# Reading mutations at an antibody–phosphatase interface

An arginine on one of the target's helices lies within reach of both antibody chains, offering a positive charge, hydrogen bonds and a long stem to pack against. The target is D,D-heptose 1,7-bisphosphate phosphatase from Gemmatimonadota, possibly a single domain of it, and the binder is an antibody Fv. All structures and binding outcomes here come from computation, not measurement.

Target sequence: MADSRSARAVFLDRDGTIIEDVSYLRDPNEARLLPGAAGAIKRLKEHGFRVIVVTNQSGIARGLLSRNDYRLTERRVDELLDAEDARIDGHYFCPHLPELTGPCDCRKPGVLLFRQAAEQFDIDLNASWWVGDRMRDVLPAEAFGGAGILLLTGAGEHEARDEHASRFAKAGGLAEAVELILREVRSQESGVSRRSPRS

Starting Fv: VH: EVQLVESGGGLVQPDGSLRLSCAVSGYSSFYYSWHNWIRQAPGKGLEWVASVDDDGDTFYNPSVKGRITISRDDSKNTFYLQMNSLRAEDTAVYYCARAFSSVDDKIEYVWGQGTLVTVSS VL: DIQLTQSPSSLSASVGDRVTITCRASQSLSVMGFNALNWYQQKPGKAPKLLIYAASNLQSGVPSRFSGSGSGTDFTLTISSLQPEDFATYYCQQLLGMDWTFGQGTKVEIK

Modelled complex:
């Protein structure tokens, strides 16, 4: 029988993780990669990870940017990464603002977008990682038995004071987070490979 | 059940300062909350004053920008409205209101009872 | 600045009447296929209560006799059969951008 194996993923926030956080970024020419972000993403791809961006974009609900403005910035980020041989496999966004649009399942830490990505890219969420500078970026990992890494850049030092933050690893930036991920994966593969023949 | 209780209102002289507090009980998470201050002058309608969203970005009514600051203290489950250079037209009942996420990831919108601020010489 | 004008400023009605209140915005509130407009009810001495969000969505726990409609610049709150507890002041609010405003209110009184 064909053995269908799901890929593992790293789910990233965009603002404050891959690019500088500019509130309600509208002009794609203002997108700036954070130092080390492209190299970190390149390393994840070299190690067989799916790299998925999931971002909350309430500026769309507020009319501060259009859906088209968001997609132009998305394309610009891909261009900046491509120039350094790094690639995002998929982009997902929530355009909602609950005070205006009511409840939704897609605004982080809601999990709808991660489930959609898993279906589209055949992702094993249990073997996957969530990385961002806010608690809402990493909390979804617990819904799936995955792992979260809170970045201490941007909002992360304030977010690390949350009573639930002790449940997640911390890293000084995306490059360090990727090093932690790769170290953990190497450890798991060593342990698993010395085990069992299958019946 | 989530409850909001405003405090810190009272009588203040023109050009004075006052800090309003909004204590949140019954739910301790700030991950999904939007904090708002809305005021109502005696016999008048509702006026939005300030908000802080779940990203920490702050928004102000142009009529109060530069005089009023909204802030939050997650360790005390409290958010604040610092009001400076107060004027007679700032006399109102001040309500806090908050959006929060329930256990089922639904957003609920809850108001406090209000606190009266009177600016009078 | 987006200005909201409610009509009428007040009205008198009897229990069982159908009541309509309009809210007109100085510019379109349409974004992403929804409208950035809420409706609130306020009774004397009490905090406002959210009734309708995004022009037409009924808030949890609000009776189904309340409904909202309209799009763009013209919006309506309807009470299909007025009940004694519905005598109150009603406000619309726009939430577009960073400058949120309320309408001036519509007082619904017993005839």
């Amino acid at each position: 029988m064909a053995d269908s194996r799901s890929a593992r993923a790293v789910f990233l926030d965009r603002d404050g993780t891959i690019i500088e956080d500019v509130s309600y970024l509208r002009d794609p020419n203002e997108a700036r990669l954070l130092p080390g972000a492209a190299g970190a993403i390149k390393r994840l791809k070299e190690h067989g990870f799916r790299v998925i961006v999931v971002t909350n974009q309430s500026g769309i609900a507020r009319g501060l940017l259009s859906r088209n403005d968001y997609r132009l910035t998305e394309r610009r980020v891909d261009e900046l990464l491509d120039a350094e041989d790094a690639r995002i496999d998929g982009h997902y966004f929530c355009p909602h603002l609950p005070e205006l649009t009511g409840p939704c399942d897609c605004r982080k830490p809601g999990v709808l977008l991660f489930r959609q990505a898993a279906e589209q890219f055949d992702i094993d969420l249990n073997a996957s990682w969530w990385v961002g500078d806010r608690m809402r970026d990493v909390l979804p990992a617990e819904a799936f038995g995955g792992a979260g890494i809170l970045l201490l850049t941007g909002a992360g030092e304030h977010e690390a004071r949350d009573e639930h933050a002790s449940r997640f690893a911390k890293a000084g930036g995306l490059a360090e987070a990727v090093e932690l991920i790769l170290r953990e994966v190497r450890s798991q593969e060593s342990g698993v490979s010395r085990r069992s023949p299958r019946s | 059940e989530v409850q909001l209780v405003e405090s810190g209102g009272g009588l203040v002289q023109p050009d004075g300062s006052l800090r309003l507090s909004c204590a949140v009980s019954g739910y301790s998470s700030f991950y999904y909350s939007w904090h708002n201050w809305i005021r109502q002058a005696p016999g008048k309608g509702l006026e939005w004053v300030a908000s802080v969203d779940d990203d920490g970005d702050t928004f102000y009514n142009p009529s109060v920008k530069g005089r009023i600051t909204i802030s939050r203290d997650d360790s005390k489950n409290t958010f604040y409205l610092q009001m400076n250079s107060l004027r007679a037209e700032d006399t109102a009942v001040y309500y806090c209101a908050r959006a929060f996420s329930s256990v089922d990831d639904k957003i609920e919108y809850v108001w406090g009872q209000g606190t009266l601020v009177t600016v009078s010489s | 600045d987006i200005q909201l004008t409610q009509s009428p400023s007040s009205l008198s009605a009897s229990v069982g009447d159908r009541v309509t209140i309009t809210c007109r915005a100085s510019q379109s509130l349409s974004v992403m296929g929804f409208n950035a407009l809420n409706w609130y009810q306020q009774k004397p001495g009490k905090a406002p209560k959210l009734l309708i969000y995004a022009a037409s969505n009924l808030q949890s726990g609000v009776p189904s006799r309340f409904s909202g409609s309209g799009s763009g610049t013209d919006f309506t709150l309807t009470i299909s059969s007025l009940q004694p507890e519905d005598f109150a002041t009603y406000y619309c609010q726009q939430l577009l951008g960073m400058d949120w405003t309320f309408g001036q209110g519509t007082k619904v009184e017993i005839k």

Numbering runs sequentially along each chain rather than following an antibody scheme. Binder residues are marked VH or VL, and unmarked residues belong to the target, including that arginine, Arg62. Each step mutates the best design so far, and mutations made together share their outcome.

## Step 1: VH Tyr31Phe, Ala99Glu, Asp105Asn; VL Tyr53Phe

Carrying these mutations, the binder is predicted to bind far worse than the starting design. VH Tyr31 originally packs against Met135 and Leu139 and hydrogen-bonds to Asp162, a bond phenylalanine's ring cannot make. VH Ala99 rests against Glu99, so a glutamate there may be repelled. The variant has no reliable pose to test either idea.

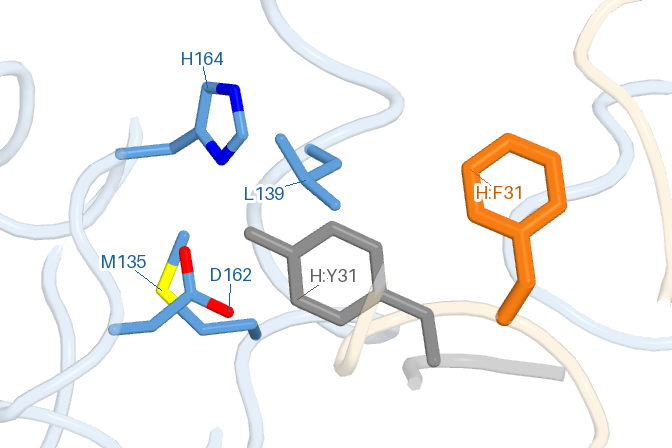
VH Tyr31Phe near Met135, Leu139 and Asp162, with the old side chain gray, the new one orange and target residues blue. Each close-up shows one of several predicted models, with close polar atoms joined by dashes; the discussion ignores those that don't recur across predictions.

## Step 2: VH Tyr32Asp, Asp54Glu, Tyr109Phe; VL Leu95Gly

Under these mutations, predicted affinity falls. Before the change, VH Tyr32 lies against Pro109, VH Tyr109 against Glu99 and VL Leu95 against Leu100, while VH Asp54 pairs with Arg107. Glycine gives up the leucine packing, a plausible cost, but the new arrangement is uncertain.

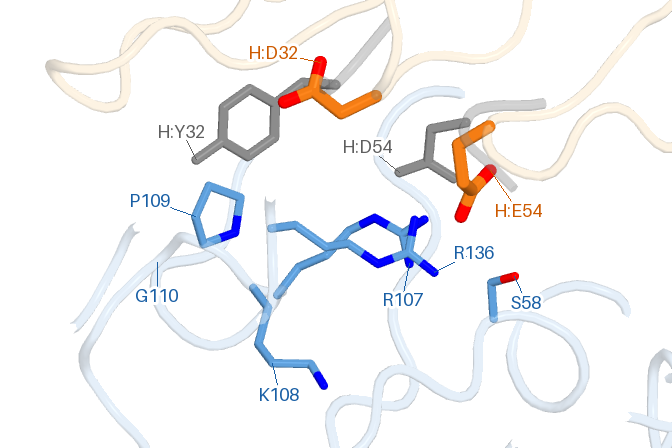
VH Asp54Glu and Tyr32Asp near Arg107, Pro109 and Arg136, with the variant laid onto the earlier pose.

## Step 3: VH Tyr32Gly, Trp34Gly, Phe59Trp; VL Leu95Val

Relative to the starting design, this set greatly weakens the modelled association. VH Trp34 normally covers Leu97 and Glu99, and VH Phe59 leans on Tyr24 and Arg62. The glycines remove aromatic rings and leave no side chain to interact, which may empty part of the interface. No dependable pose emerges.

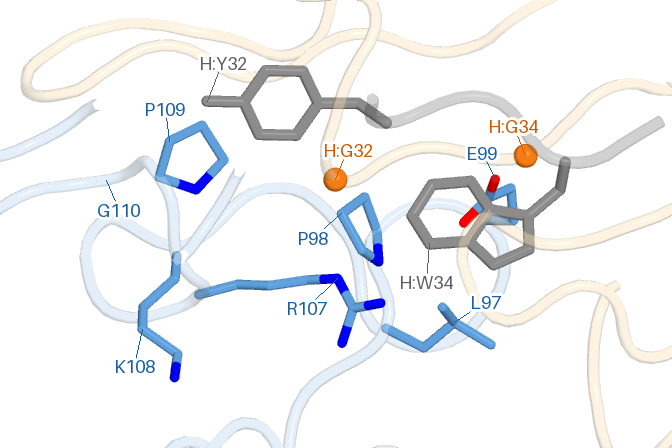
VH Trp34Gly and Tyr32Gly near Leu97, Glu99 and Pro109.

## Step 4: VH Asp54Ser, Ile107Val; VL Ala36Thr, Gly97Leu

With these mutations, the binder is expected to bind much less well. Serine cannot keep the salt bridge from VH Asp54 to Arg107. VL Gly97 hydrogen-bonds to Arg62 through its backbone, a close approach that leucine could obstruct. Both explanations are inferences, since the variant cannot be placed with confidence.

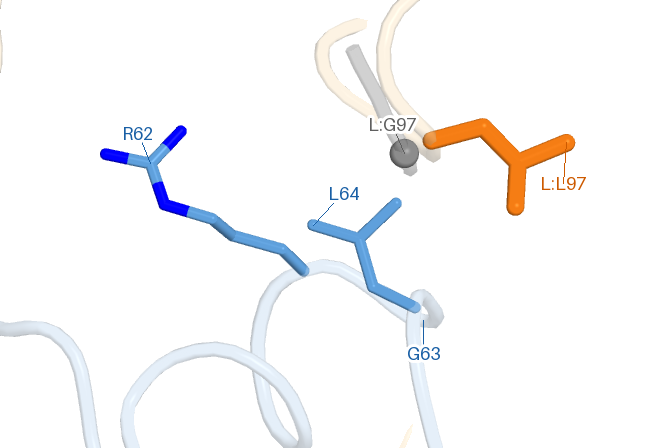
VL Gly97Leu beside Arg62, Gly63 and Leu64.

## Step 5: VH Tyr32Ile, Asp55Glu; VL Phe34Arg, Gly97His

Under this combination, computed affinity drops sharply. VL Phe34 sits against Ala61, Leu100 and Thr101, a largely nonpolar patch that seems ill suited to arginine. VH Asp55 forms salt bridges with Arg134 and Arg136, and glutamate keeps the charge but alters its reach. The resulting pose is unresolved.

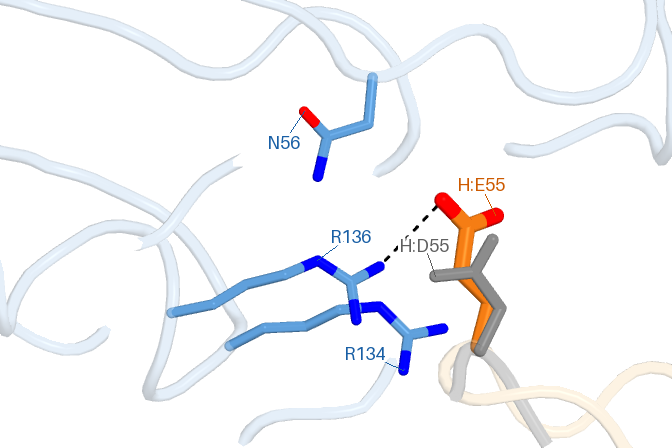
VH Asp55Glu near Arg134 and Arg136.

## Step 6: VH Asp53Glu, Asp54Trp, Phe59Glu; VL Trp100Lys

Compared with the starting design, these changes make the predicted association far weaker. VH Asp54Trp removes the acid facing Arg107, VH Phe59Glu removes the ring on Tyr24, and VL Trp100Lys puts a positive charge where tryptophan lies against Arg62. Any could contribute, and there is no trustworthy pose to separate them.

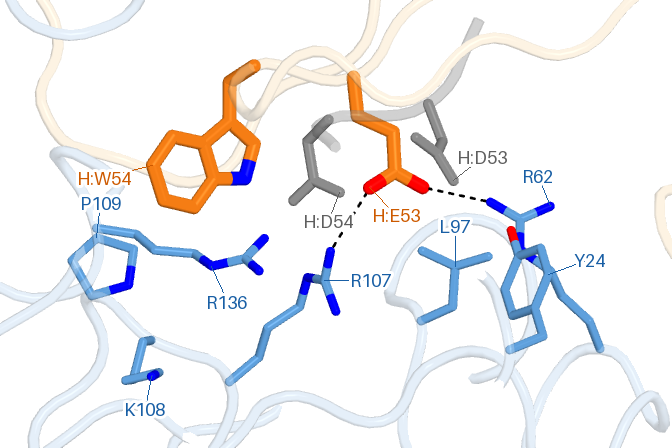
VH Asp54Trp and Asp53Glu near Tyr24, Arg62 and Arg107.

## Step 7: VH Asp54Glu, Asp57Asn, Ile107Leu; VL Trp100His

Carrying this set, the binder is predicted to bind better, and it becomes the best design so far. VH Glu54, one carbon longer than aspartate, keeps the Arg107 salt bridge and now also pairs with Arg62 and hydrogen-bonds to Ser58. VH Asn57 retains the bond to Ser23 while adding packing on Ser23 and Tyr24. VH Leu107 shifts toward Glu99, and VL His100 only grazes Arg62.

Some contacts go, including the bond from VH Tyr31 to Asp162. The glutamate's added reach is an attractive explanation, but the same mutation appears in step 2, so it is no guarantee of a gain.

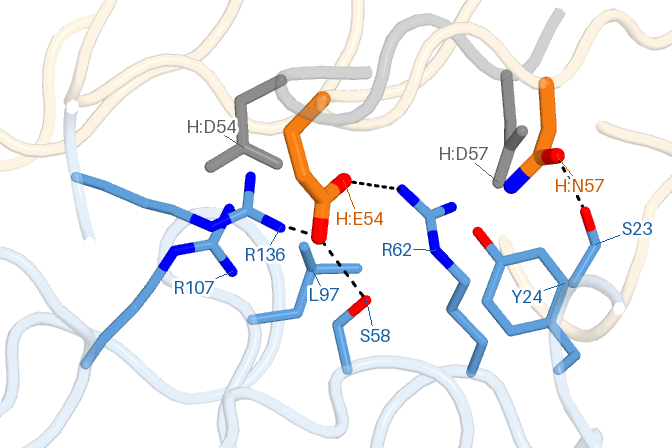
VH Asp54Glu and Asp57Asn near Ser23, Tyr24, Ser58, Arg62 and Arg107.

## Step 8: VH Phe30Leu, Phe59Val; VL Val31Thr, Leu96Asn

Under these mutations, modelled affinity moves far downward. VH Phe30 packs against Met135, Leu139 and Asp162, and VH Phe59 against Tyr24, but neither smaller replacement holds a steady contact. VL Thr31 merely brushes Ala61 and Gly63, where valine sits snugly. The bond from VH Glu54 to Ser58 also goes. Lost packing in several places probably adds up.

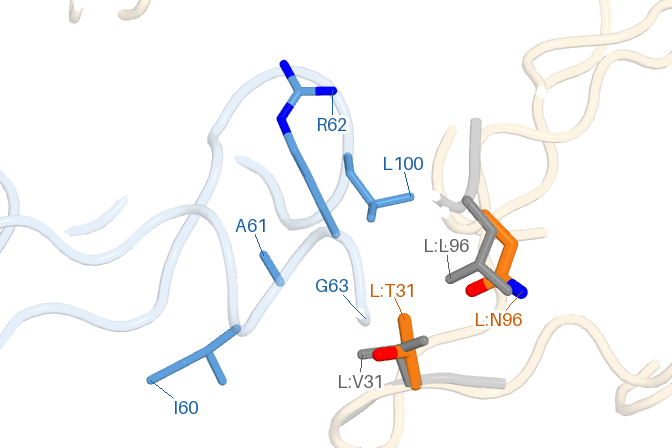
VL Val31Thr and Leu96Asn near Ala61, Arg62 and Gly63.

## Step 9: VH Phe30Val, Ala99Asn; VL Val31Ser, Leu95Arg

Relative to the step 7 design, this group greatly weakens the computed association. Every mutated position is a packing contact, and each becomes smaller or more polar. VL Leu95Arg, for example, offers a charge to the hydrophobic Leu100. The variant's placement is too uncertain to show what fails.

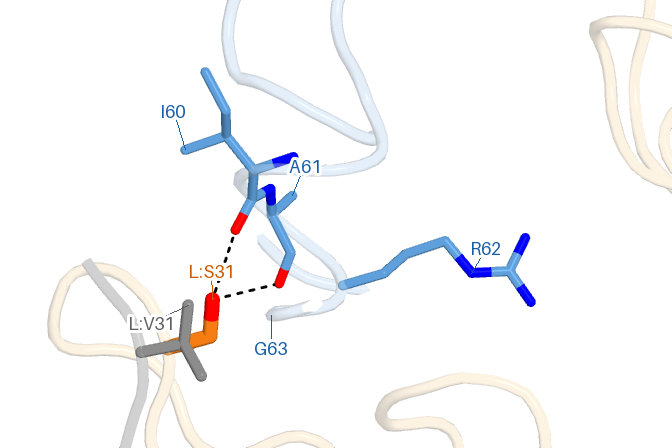
VL Val31Ser near Ala61 and Gly63.

## Step 10: VH Leu107Phe; VL Phe34Val, Leu95Phe, Leu96Phe

With these substitutions, the binder is expected to bind far worse. All stay hydrophobic, yet VL Phe34 shrinks and VL Leu95 grows, both beside Leu100. Shape may therefore matter as much as hydrophobicity, although no reliable pose confirms it.

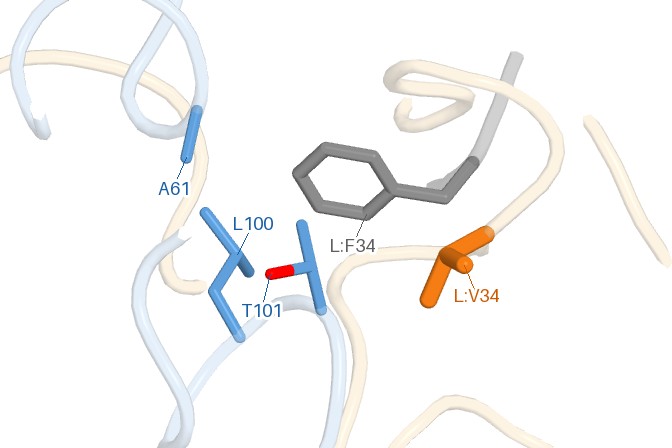
VL Phe34Val near Ala61, Leu100 and Thr101.

## Step 11: VH Asp55Ser; VL Tyr53Leu, Leu95Ile, Gly97Pro

Under this set, predicted affinity falls steeply. VH Asp55Ser removes the charge that pairs with Arg134 and Arg136. Proline at VL 97 restricts the backbone that bonds to Arg62. Again, the new contacts cannot be determined.

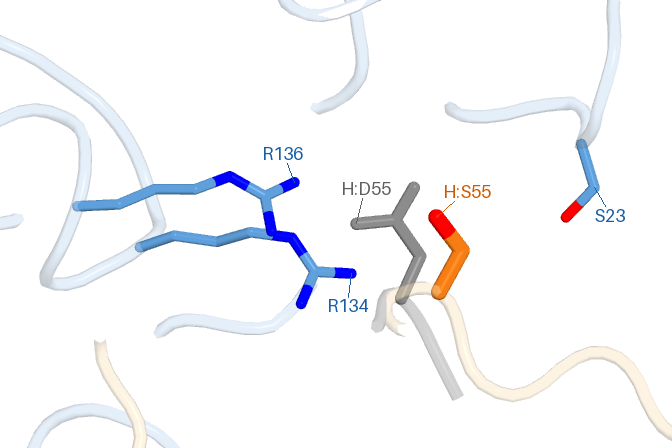
VH Asp55Ser near Arg134 and Arg136.

## Step 12: VH Tyr31Ser, Tyr32Glu, Trp34Thr; VL Asn35Ser

Relative to the step 7 design, these mutations strengthen the predicted association and are carried forward. By now, VH Tyr31 and Tyr32 make only glancing contact. In their place, VH Ser31 hydrogen-bonds to Arg107, and VH Glu32 adds a backbone hydrogen bond with it. VH Thr34 trades tryptophan's packing on Glu99 for hydrogen bonds to Arg62 and Glu99. VL 35 has no steady contact before or after.

Polar groups seem to suit this charged surface better than the rings do. Unlike the glycine of step 3, threonine offers a hydroxyl that can both donate and accept hydrogen bonds.

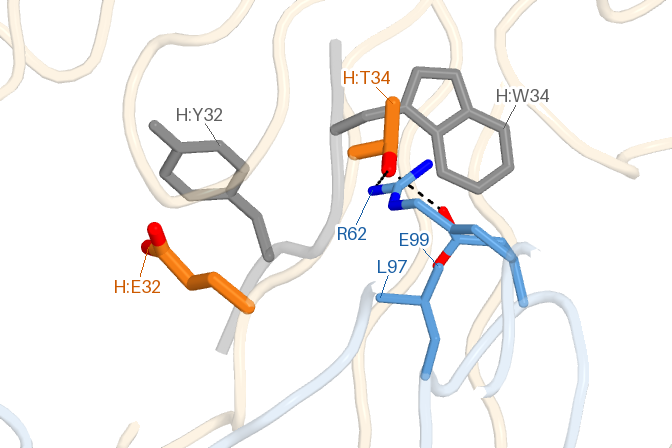
VH Trp34Thr and Tyr32Glu with Arg62, Leu97 and Glu99.

## Step 13: VH Tyr27Asp, Phe59Tyr, Lys106Gln, Leu107Ile

Carrying these mutations, the binder is predicted to bind worse than the step 12 design. VH Tyr59 adds a hydrogen bond to Tyr24, and VH Ile107 extends its packing from Pro98 to Gly102 and Pro103. Meanwhile, VH Glu32 swaps its Arg107 bond for a salt bridge with Arg136, and VL Phe34 leaves Ala61. These contacts do not clearly explain the decline.

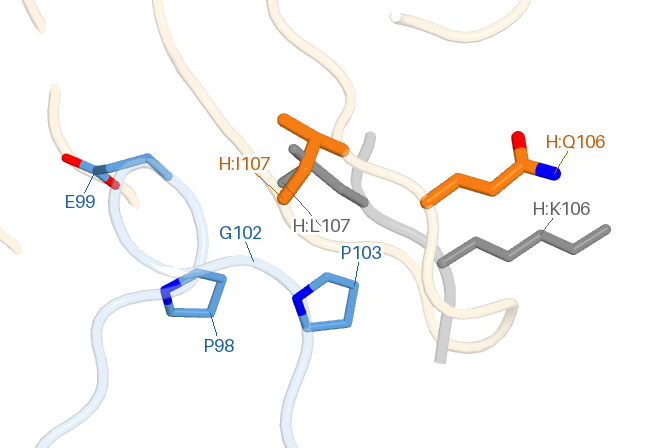
VH Leu107Ile and Lys106Gln near Pro98, Gly102 and Pro103.

## Step 14: VH Ser33Gly, Thr34Ile, Glu54Asp, Ser101Asp

Under these changes, computed affinity drops a long way. VH Gly33 loses serine's hydrogen bond to Glu99. VH Ile34 packs on Leu97 and Glu99 but cannot replace threonine's bonds. VH Asp54 pairs with Arg107 and Arg136 but no longer reaches Ser58 or Arg62. The weakened polar network is the likely cost, despite new packing of VH Asp101 on Pro98.

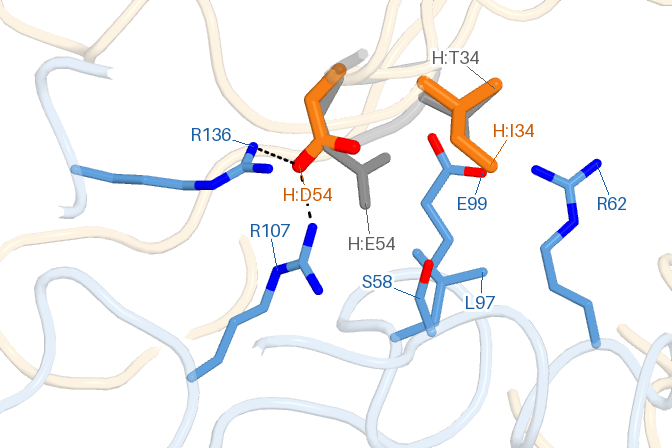
VH Glu54Asp and Thr34Ile near Ser58, Arg62, Glu99 and Arg107.

## Step 15: VH Ser31Asp, Asp53Arg, Tyr109His; VL Met98Ile

Compared with the step 12 design, this set makes the modelled association far weaker. The pose shifts. VH Arg53 gives up aspartate's hydrogen bond to Tyr24 and sits close to Arg62, where like charges probably repel. VH Asp31 loses the bond to Arg107, and VL Ile98 loses methionine's packing on Tyr24 and Leu64. New salt bridges from VH Glu32 apparently do not compensate.

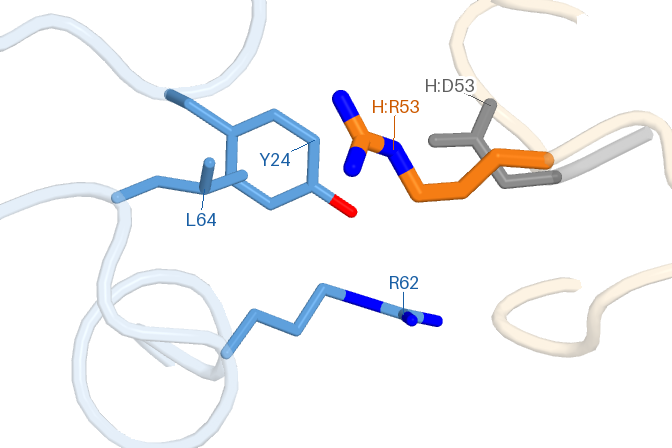
VH Asp53Arg near Tyr24, Arg62 and Leu64, with the old binder laid onto the new pose.

## Step 16: VH Phe59Ser; VL Ala36Val, Leu96Thr, His100Tyr

With these mutations, the binder is expected to bind less well. VL Val36 gains packing on Leu100, and VL Tyr100 hydrogen-bonds to Arg62. However, VH Ser59 loses touch with Tyr24, VL Phe34 leaves Ala61 and Leu100, and VL Met98 leaves Leu64. The lost packing appears to outweigh the gains.

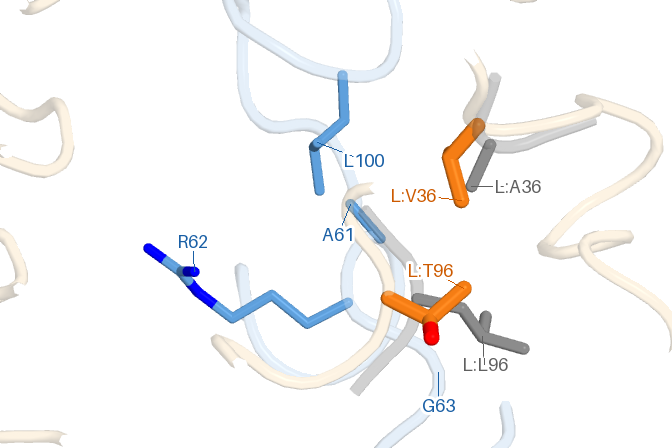
VL Ala36Val and Leu96Thr near Arg62, Gly63 and Leu100.

## The resulting design

The best design overall is that of step 12, which includes the step 7 mutations. It is predicted to bind far better than the start, with moderate confidence in the modelled interface.

Final Fv: VH: EVQLVESGGGLVQPDGSLRLSCAVSGYSSFSESTHNWIRQAPGKGLEWVASVDEDGNTFYNPSVKGRITISRDDSKNTFYLQMNSLRAEDTAVYYCARAFSSVDDKLEYVWGQGTLVTVSS VL: DIQLTQSPSSLSASVGDRVTITCRASQSLSVMGFSALNWYQQKPGKAPKLLIYAASNLQSGVPSRFSGSGSGTDFTLTISSLQPEDFATYYCQQLLGMDHTFGQGTKVEIK

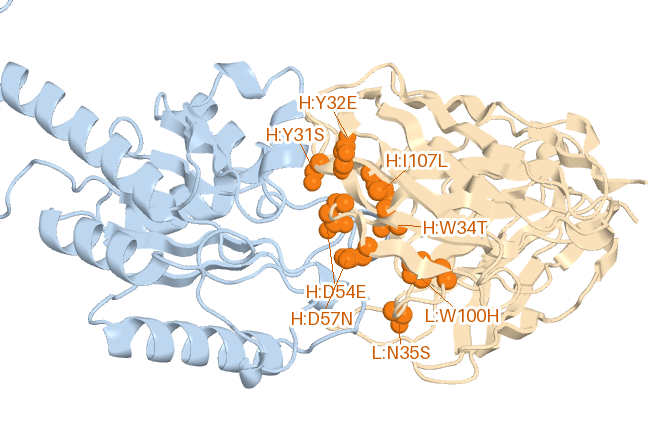
The final complex, with the target pale blue, the binder pale orange and side chains that differ from the start as orange spheres.

## What this target wants

The predictions favor a polar VH surface facing the target's charged residues. Glutamate at VH 54 spans Arg62 and Arg107, while aspartate at VH 55 pairs with Arg134 and Arg136. Small hydroxyl side chains at VH 31, 33 and 34 bond to Arg107, Glu99 and Arg62. VH Asp53 and Asn57 bond to Tyr24 and Ser23.

Around this network, they favor well-fitted nonpolar side chains: VH Phe59 and VL Met98 on Tyr24, VL Val31 and Met32 on Ala61, and VL Phe34 and Leu95 on Leu100. Glycine at VL 97 lets the backbone meet Arg62.

They disfavor positive charge beside Arg62, loss of the acids at VH 54 and 55, side chains at VL 97, and shrinking or charging the packing residues. Because every step combines mutations, these preferences describe patterns rather than isolated effects.